# Designing a minibinder for a Paenibacillus response regulator

The target, a response regulator transcription factor from Paenibacillus, offers a surface where leucines lie among acidic and polar side chains. An 80-residue helical minibinder has to cover the hydrocarbon without stranding polar groups away from water. All structures and binding effects here are computed, not measured.

Target sequence: MDDRHVKILVVEDDNEINKLLCEIITHSGYVPQPAYSGTEALLYLATEQEWSMVLLDLMLPGLSGEEMLQQLGPNRQLPVIIISAKGEQQTKVSVLRMGADDYITKPFDVEEVSARIDIHLGRYRRAVAPDPIRELTYK

Starting binder: MTKEEKRKLAEYATDMIEEMRRLVFEEGLEVDEEYLEEFLEEVREEVRKKGVKDEEKVDKIAEILANVLKQLWEERKKQQ

Predicted structure:
């Protein structure tokens, strides 16, 4: 998969968190697409092609992240990483059983998010020179 | 799709989901195969009006909204 064609949908209603995730994706060499609701995200998935991954917050207004995950279904060949403040073990088990590929609890570490993106894209993260964005963390 | 077309379609879909919640949970809508077929055709027509010309995309959007409706109906049945 060509890194310049790796497009990652970021579903997060908080503008600052969405921006940070998009910056992480950009610095990893991928192309982010923000969506600020589950409804917007579903429309992008329905109307645009060639998605490589979805980063999905469970705590969305309107259509929840769990509802969106159910719409995506488990057989989609599209990695879905959950990133949410809902870190209870029961929630993690539930979303993984619905087909999520990974779960990251907020607040998150920039390097952790980057590494998990690479893992699920089937690319092993290599050692990387210091990167200014690594100083940005969202608590 | 243009940025404006995407925004209009997102607004329609959001409004539709809110209406589906009201119909299912507040007004007692029962969802059977006949209702779903009528729902699908109505959504297809509205999506075309919003400017979506690709019939495959029209169908996919309508199926997504229909699946949300089915999911809401299943959630209500579990609350009994």
């Amino acid at each position: 998969m060509d890194d310049r064609h790796v497009k990652i949908l970021v579903v997060e209603d908080d503008n600052e968190i969405n921006k940070l995730l998009c910056e992480i994706i950009t610095h990893s060499g991928y192309v982010p697409q923000p969506a600020y609701s589950g409804t917007e995200a579903l429309l992008y998935l329905a109307t645009e092609q060639e998605w490589s991954m979805v980063l999905l917050d469970l705590m969305l207004p309107g259509l929840s992240g769990e509802e969106m995950l159910q719409q995506l279904g488990p057989n989609r060949q599209l990695p879905v990483i959950i990133i949410s403040a809902k870190g209870e073990q029961q929630t993690k088990v539930s979303v993984l059983r619905m087909g999520a590929d990974d779960y990251i609890t907020k607040p998150f570490d920039v390097e952790e998010v980057s590494a998990r993106i690479d893992i699920h894209l089937g690319r092993y993260r290599r050692a990387v020179a210091p990167d200014p964005i690594r100083e940005l963390t969202y608590k | 799709m243009t940025k404006e077309e995407k925004r209009k379609l997102a607004e329609y879909a959001t409004d539709m989901i809110e209406e589906m919640r009201r119909l299912v949970f507040e007004e007692g809508l029962e969802v059977d195969e006949e209702y779903l077929e009528e729902f699908l055709e109505e959504v297809r027509e509205e999506v075309r009006k919003k400017g979506v010309k690709d019939e495959e995309k029209v169908d996919k959007i309508a199926e997504i909204l229909a699946n949300v409706l089915k999911q809401l109906w299943e959630e209500r049945k579990k609350q009994q």

Edited residues always belong to the binder. Each trial is built on and compared with the running best, initially the starting design, which the model cannot place confidently on the target.

## The binder's first and third helices

Trial 1 makes A13->Y in helix 1 and K60->R/I61->G in helix 3, none of which has reliable contacts to begin with. Predicted binding is weaker, and the placement stays uncertain. Glycine may loosen the helix, but the edits cannot be separated.

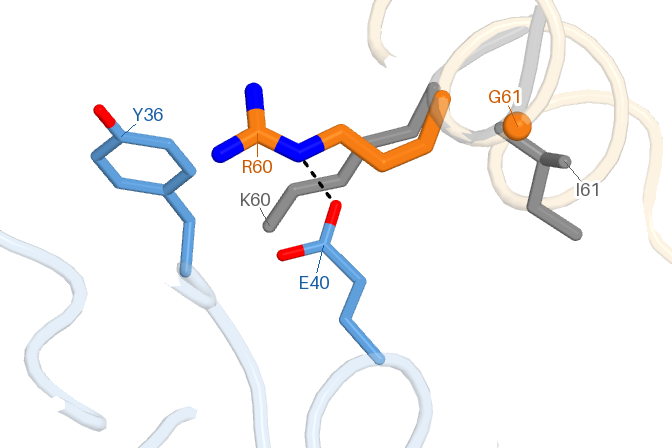
K60->R/I61->G near target Y36 and E40, with the old binder laid onto the new pose; old side chains are gray, new ones orange and target residues blue. Throughout, dashed lines are the polar contacts of just the one model drawn; the text goes by what most predictions agree on, which may be fewer bonds.

Trial 2 tries A13->L/N67->S/E75->M on the same two helices, again with no known partners. The set is predicted to be damaging. No dependable pose emerges to explain why.

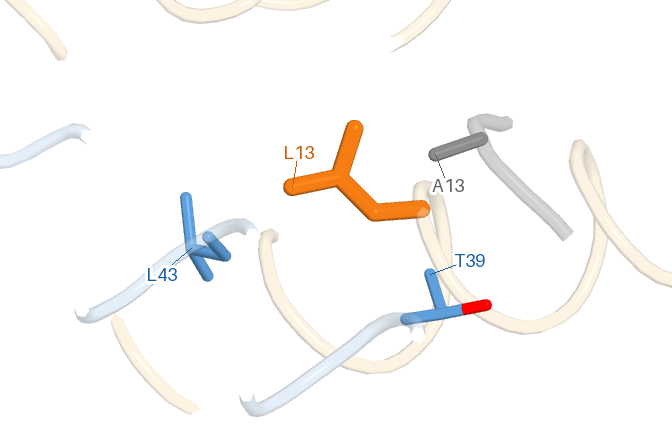
A13->L with target T39 and L43.

In trial 3, Q71->N shortens a helix 3 amide whose contacts are undefined. Predicted binding is essentially unchanged and the pose remains unresolved, so the starting design stays.

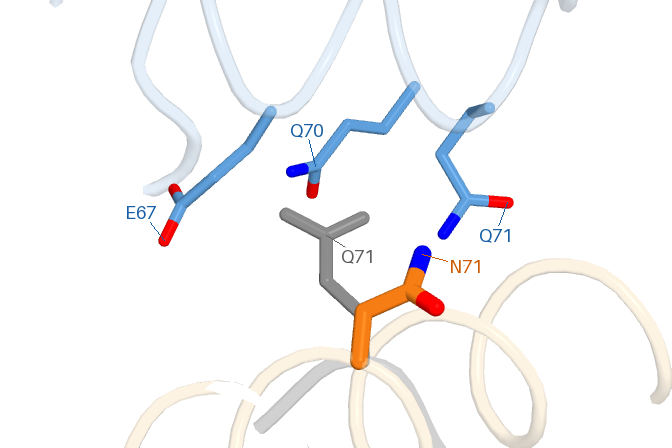
Binder Q71->N with target E67, Q70 and Q71.

Trial 4 introduces K60->V/N67->T at two helix 3 positions without established contacts. The design is predicted to bind worse and still lacks a clear pose. Both new residues are beta-branched, which may strain a helix.

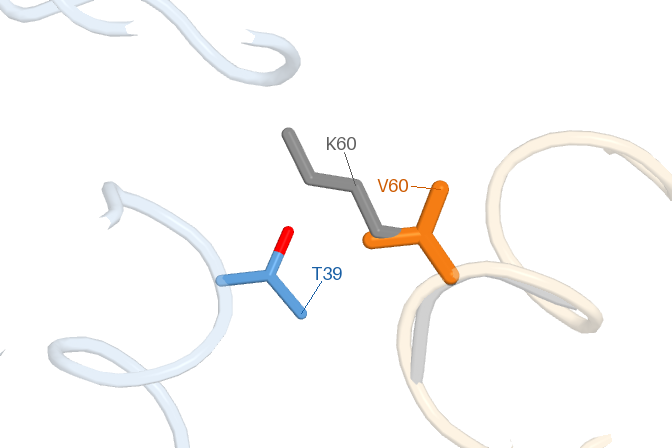
K60->V near target T39, with the old binder laid onto the new pose.

Trial 5, R21->K, swaps one positive side chain for another in helix 1, with no partner yet assigned. It is predicted to be tolerated but is not kept. With both poses uncertain, this says little about lysine in a formed interface.

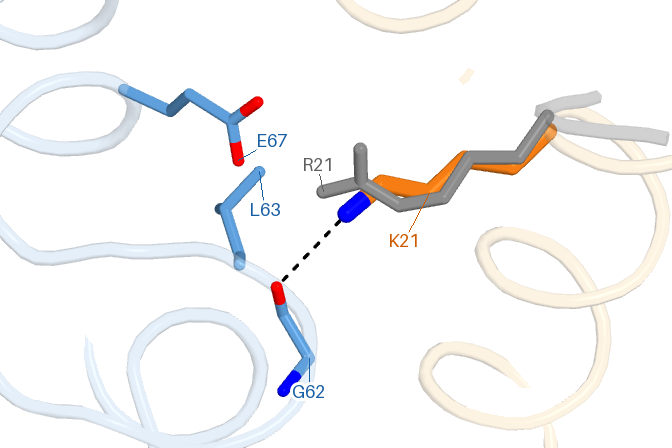
R21->K with target G62, L63 and E67.

## Target T39 and the neighboring leucines

Trial 6 makes T14->D in helix 1, where the threonine has no defined contact. Predicted binding is improved, and this becomes the running best. The binder now has a confident pose, with D14 packing against target T39 and hydrogen bonding to it. A carboxylate is a good acceptor for a threonine hydroxyl, which may help fix the helix in place.

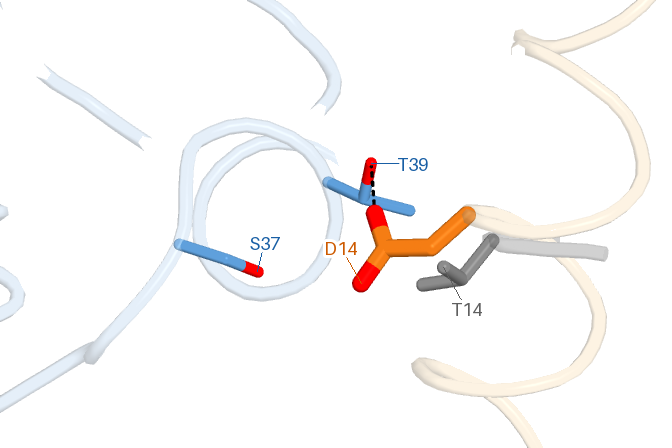
T14->D with target S37 and T39.

Trial 7 combines L9->E/I64->L/N67->D. L9 rests on target L43, I64 lies against target L42 and A46, and N67 makes a backbone hydrogen bond with target Q71. Together the edits are predicted to destabilize the complex, and the pose becomes uncertain. Adding two negative charges near an already acidic surface is one plausible cause.

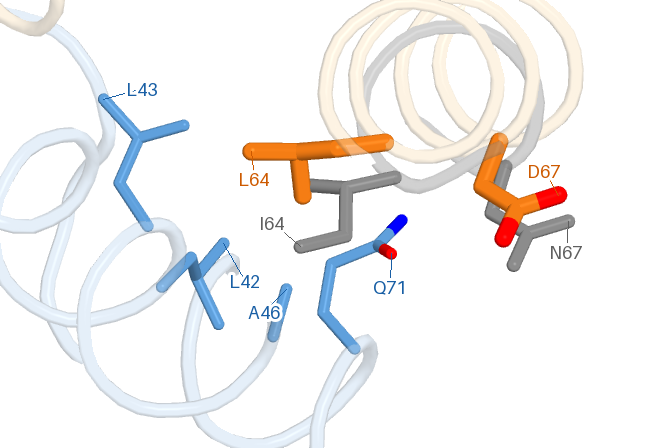
I64->L/N67->D with target L42, L43, A46 and Q71.

Trial 8 pairs R21->H/I64->F. R21 forms a salt bridge with target E67 and a hydrogen bond to the backbone of target G62, while I64 covers target L42 and A46. Predicted binding is reduced, with no reliable placement. Histidine lacks arginine's reach and dependable charge, and phenylalanine may crowd the target helix; either could be responsible.

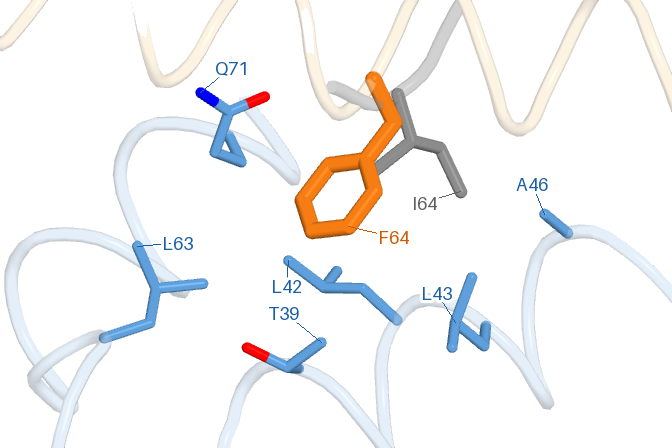
I64->F with target T39, L42, L43, A46, L63 and Q71.

Trial 9 makes K6->R/Q71->M. K6 lies on target Y44 and forms a salt bridge with target E48; binder Q71 hydrogen bonds to target Q70 and Q71 and packs against the former. The pair is predicted to be advantageous and is carried forward. R6 retains lysine's contacts, while M71 trades the hydrogen bonds for packing on target E67 and Q70. Methionine may suit the hydrocarbon stems of those side chains, though neither edit is tested alone here.

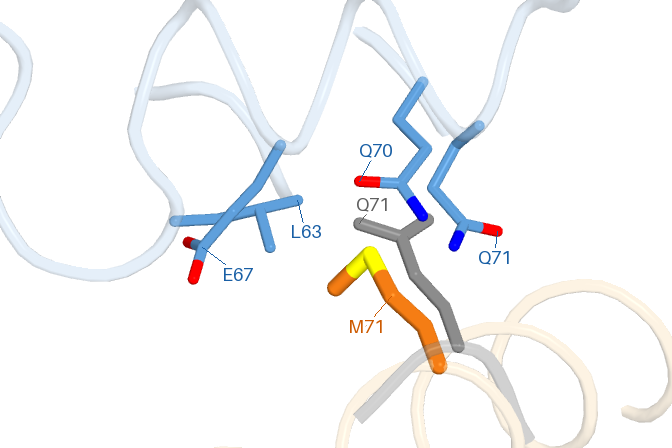
Binder Q71->M with target L63, E67, Q70 and Q71.

Trial 10, L9->K, replaces a leucine that now only grazes target L43. Predicted binding is far weaker, and the model can no longer settle on a pose. So light a contact does not explain the size of the loss. Charge may be unwelcome beside the target leucine, consistent with the earlier glutamate variant, or L9 may support the binder's own fold.

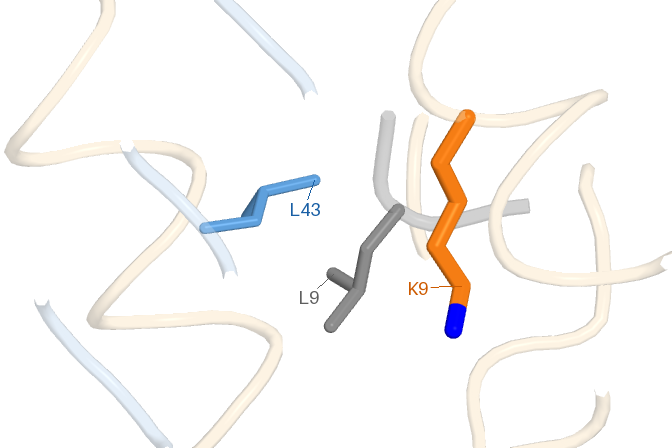
L9->K with target L43.

## Target G62 and E67, and the helix bearing A46

Trial 11 makes R21->E/K60->R. R21 links target E67 with the G62 backbone, and K60 leans on target A46. This design is predicted to bind much worse. E21 loses both polar links and only brushes target G62, while R60 hydrogen bonds to the backbone of target A46. Elsewhere, binder A13 and V68 meet target T39 and L63 respectively, and binder M1 leaves target T47. Repulsion between E21 and target E67 is a likely contributor.

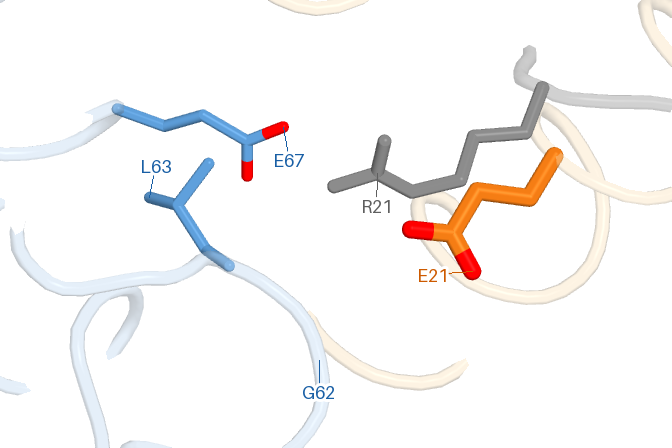
R21->E with target G62, L63 and E67.

Trial 12 changes that arginine alone, R21->Q, at its contact with target G62 and E67. The edit is predicted to be damaging. Q21 makes only a glancing contact with target G62, and new packing of binder I17 and V68 on target L63 does not compensate. Because a neutral residue also falls short, arginine's charge and reach appear valuable in themselves.

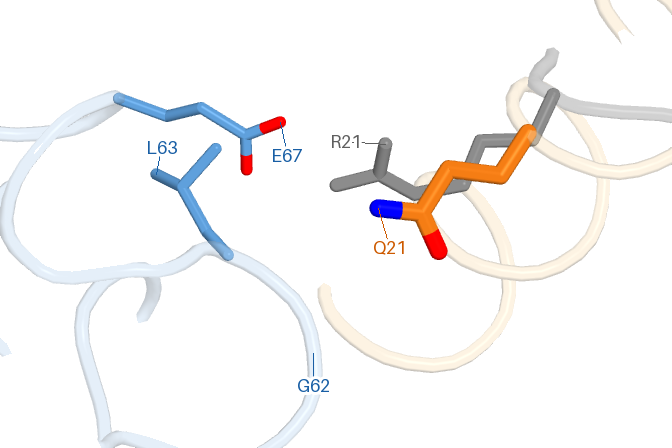
R21->Q with target G62, L63 and E67.

Trial 13 combines A10->V/K60->R/I64->A. A10 is in marginal contact with target T39 and L43, K60 sits on target A46, and I64 spans target L42 and A46. Predicted binding is much stronger, and all three edits enter the running best. V10 packs on target E40 and L43, R60 on target A46 and Q49, and A64 on target L42. Binder I17 and V68 reach target L63, while binder M1 leaves target T47 and R6 loses its salt bridge to target E48. Adding bulk at position 10 while removing it at 64 may seat the helices better, but no single edit can be credited.

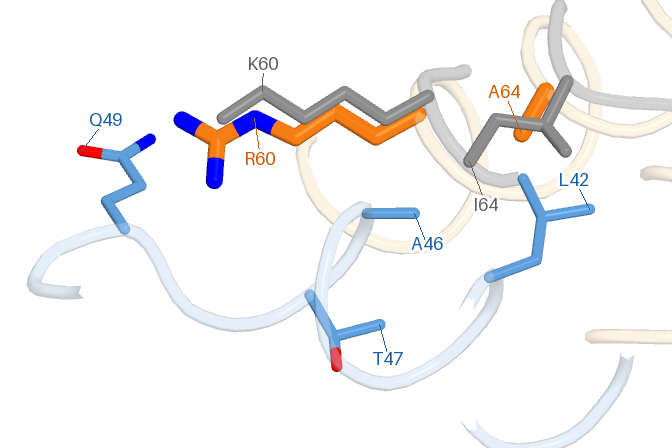
I64->A/K60->R with target L42, A46, T47 and Q49.

Trial 14, R6->K, reverts an arginine that packs on and hydrogen bonds to target Y44. Predicted binding is about the same, so R6 stays. K6 holds no lasting target contact, while binder R60 leaves target Q49 and hydrogen bonds to the backbone of target A46 and T47. Either the tyrosine contact contributes little or this rearrangement offsets its loss.

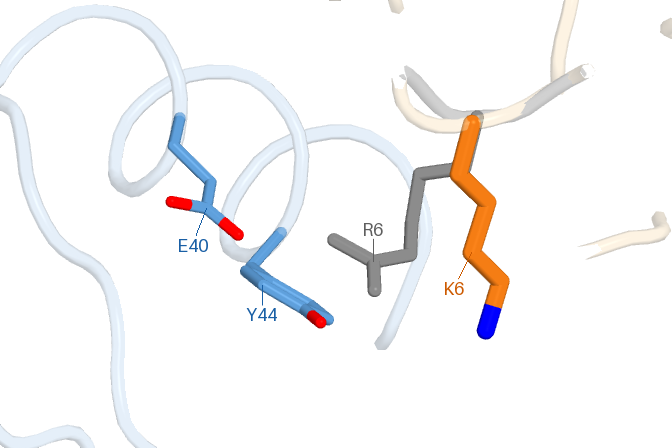
R6->K with target E40 and Y44.

Trial 15 makes D14->Q/R21->P, altering the residues that bond to target T39 and to target G62 and E67, respectively. Predicted binding is sharply reduced. Q14 preserves both the hydrogen bond and the packing with target T39, but P21 makes no persistent contact. Binder L9 also loses target L43, and M71 loses target Q71. Proline is the likelier culprit, since it removes the salt bridge and can disrupt a helix.

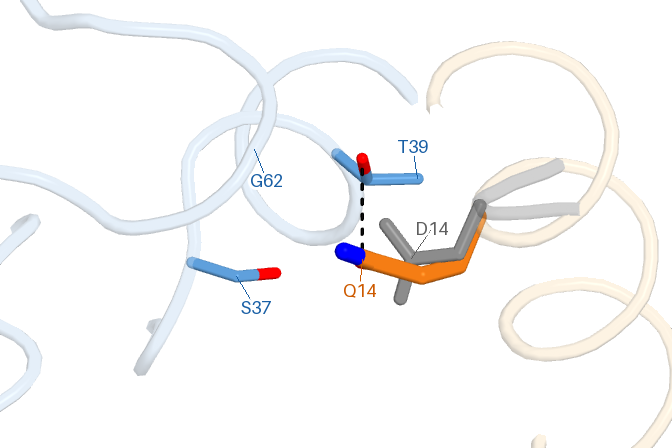
D14->Q with target S37, T39 and G62.

Trial 16 applies R60->F/I61->F/A64->N along helix 3. R60 contacts target A46 and Q49, I61 target L43 and T47, and A64 target L42. The edits are predicted to destabilize the complex severely, and no trustworthy pose remains. Two aromatic rings may crowd this face, and asparagine would put a polar group against leucine.

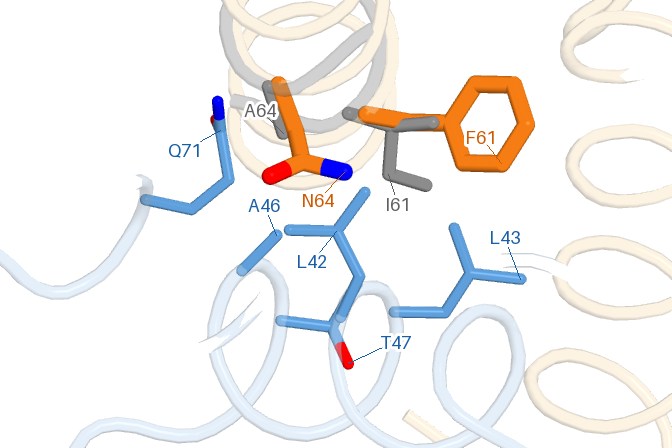
A64->N/I61->F with target L42, L43, A46, T47 and Q71, the variant laid onto the earlier design's pose.

## What this target wants

The best design overall comes from trial 13 and carries K6->R/A10->V/T14->D/K60->R/I64->A/Q71->M. It has a confidently modelled interface and is predicted to bind far better than the start.

Final binder: MTKEERRKLVEYADDMIEEMRRLVFEEGLEVDEEYLEEFLEEVREEVRKKGVKDEEKVDRIAEALANVLKMLWEERKKQQ

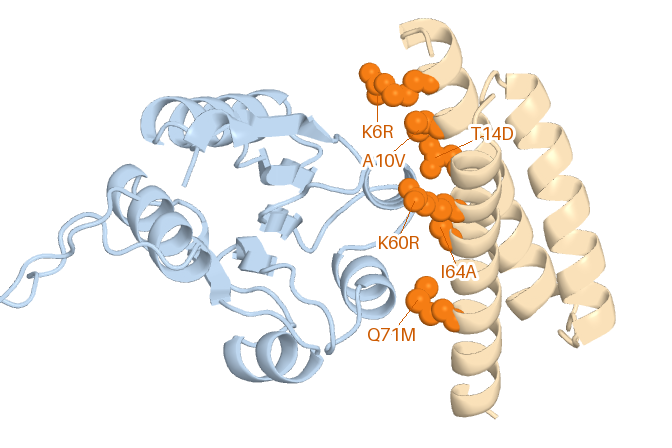
The final complex, with the target pale blue, the binder pale orange and side chains that differ from the start as orange spheres.

The predictions favor a nonpolar center with polar anchors beside it. Binder L9, V10, A13 and I61 gather around target L43, A64 meets target L42, and I17 and V68 cover target L63. Small or aliphatic side chains suit these positions, although several are never varied alone.

Single edits support leucine at binder position 9, a hydrogen bond acceptor such as aspartate at 14 for target T39, and arginine at 21 for target E67 and the G62 backbone. R60 against target A46 and Q49, and M71 along target E67, Q70 and Q71, are supported only in combination with other edits. Position 6 accepts either lysine or arginine.

The predictions argue against charge at position 9 and against losing the positive charge at 21. More tentatively, they disfavor aromatic bulk at 13, 60, 61 and 64, and glycine or proline within the contacting helices.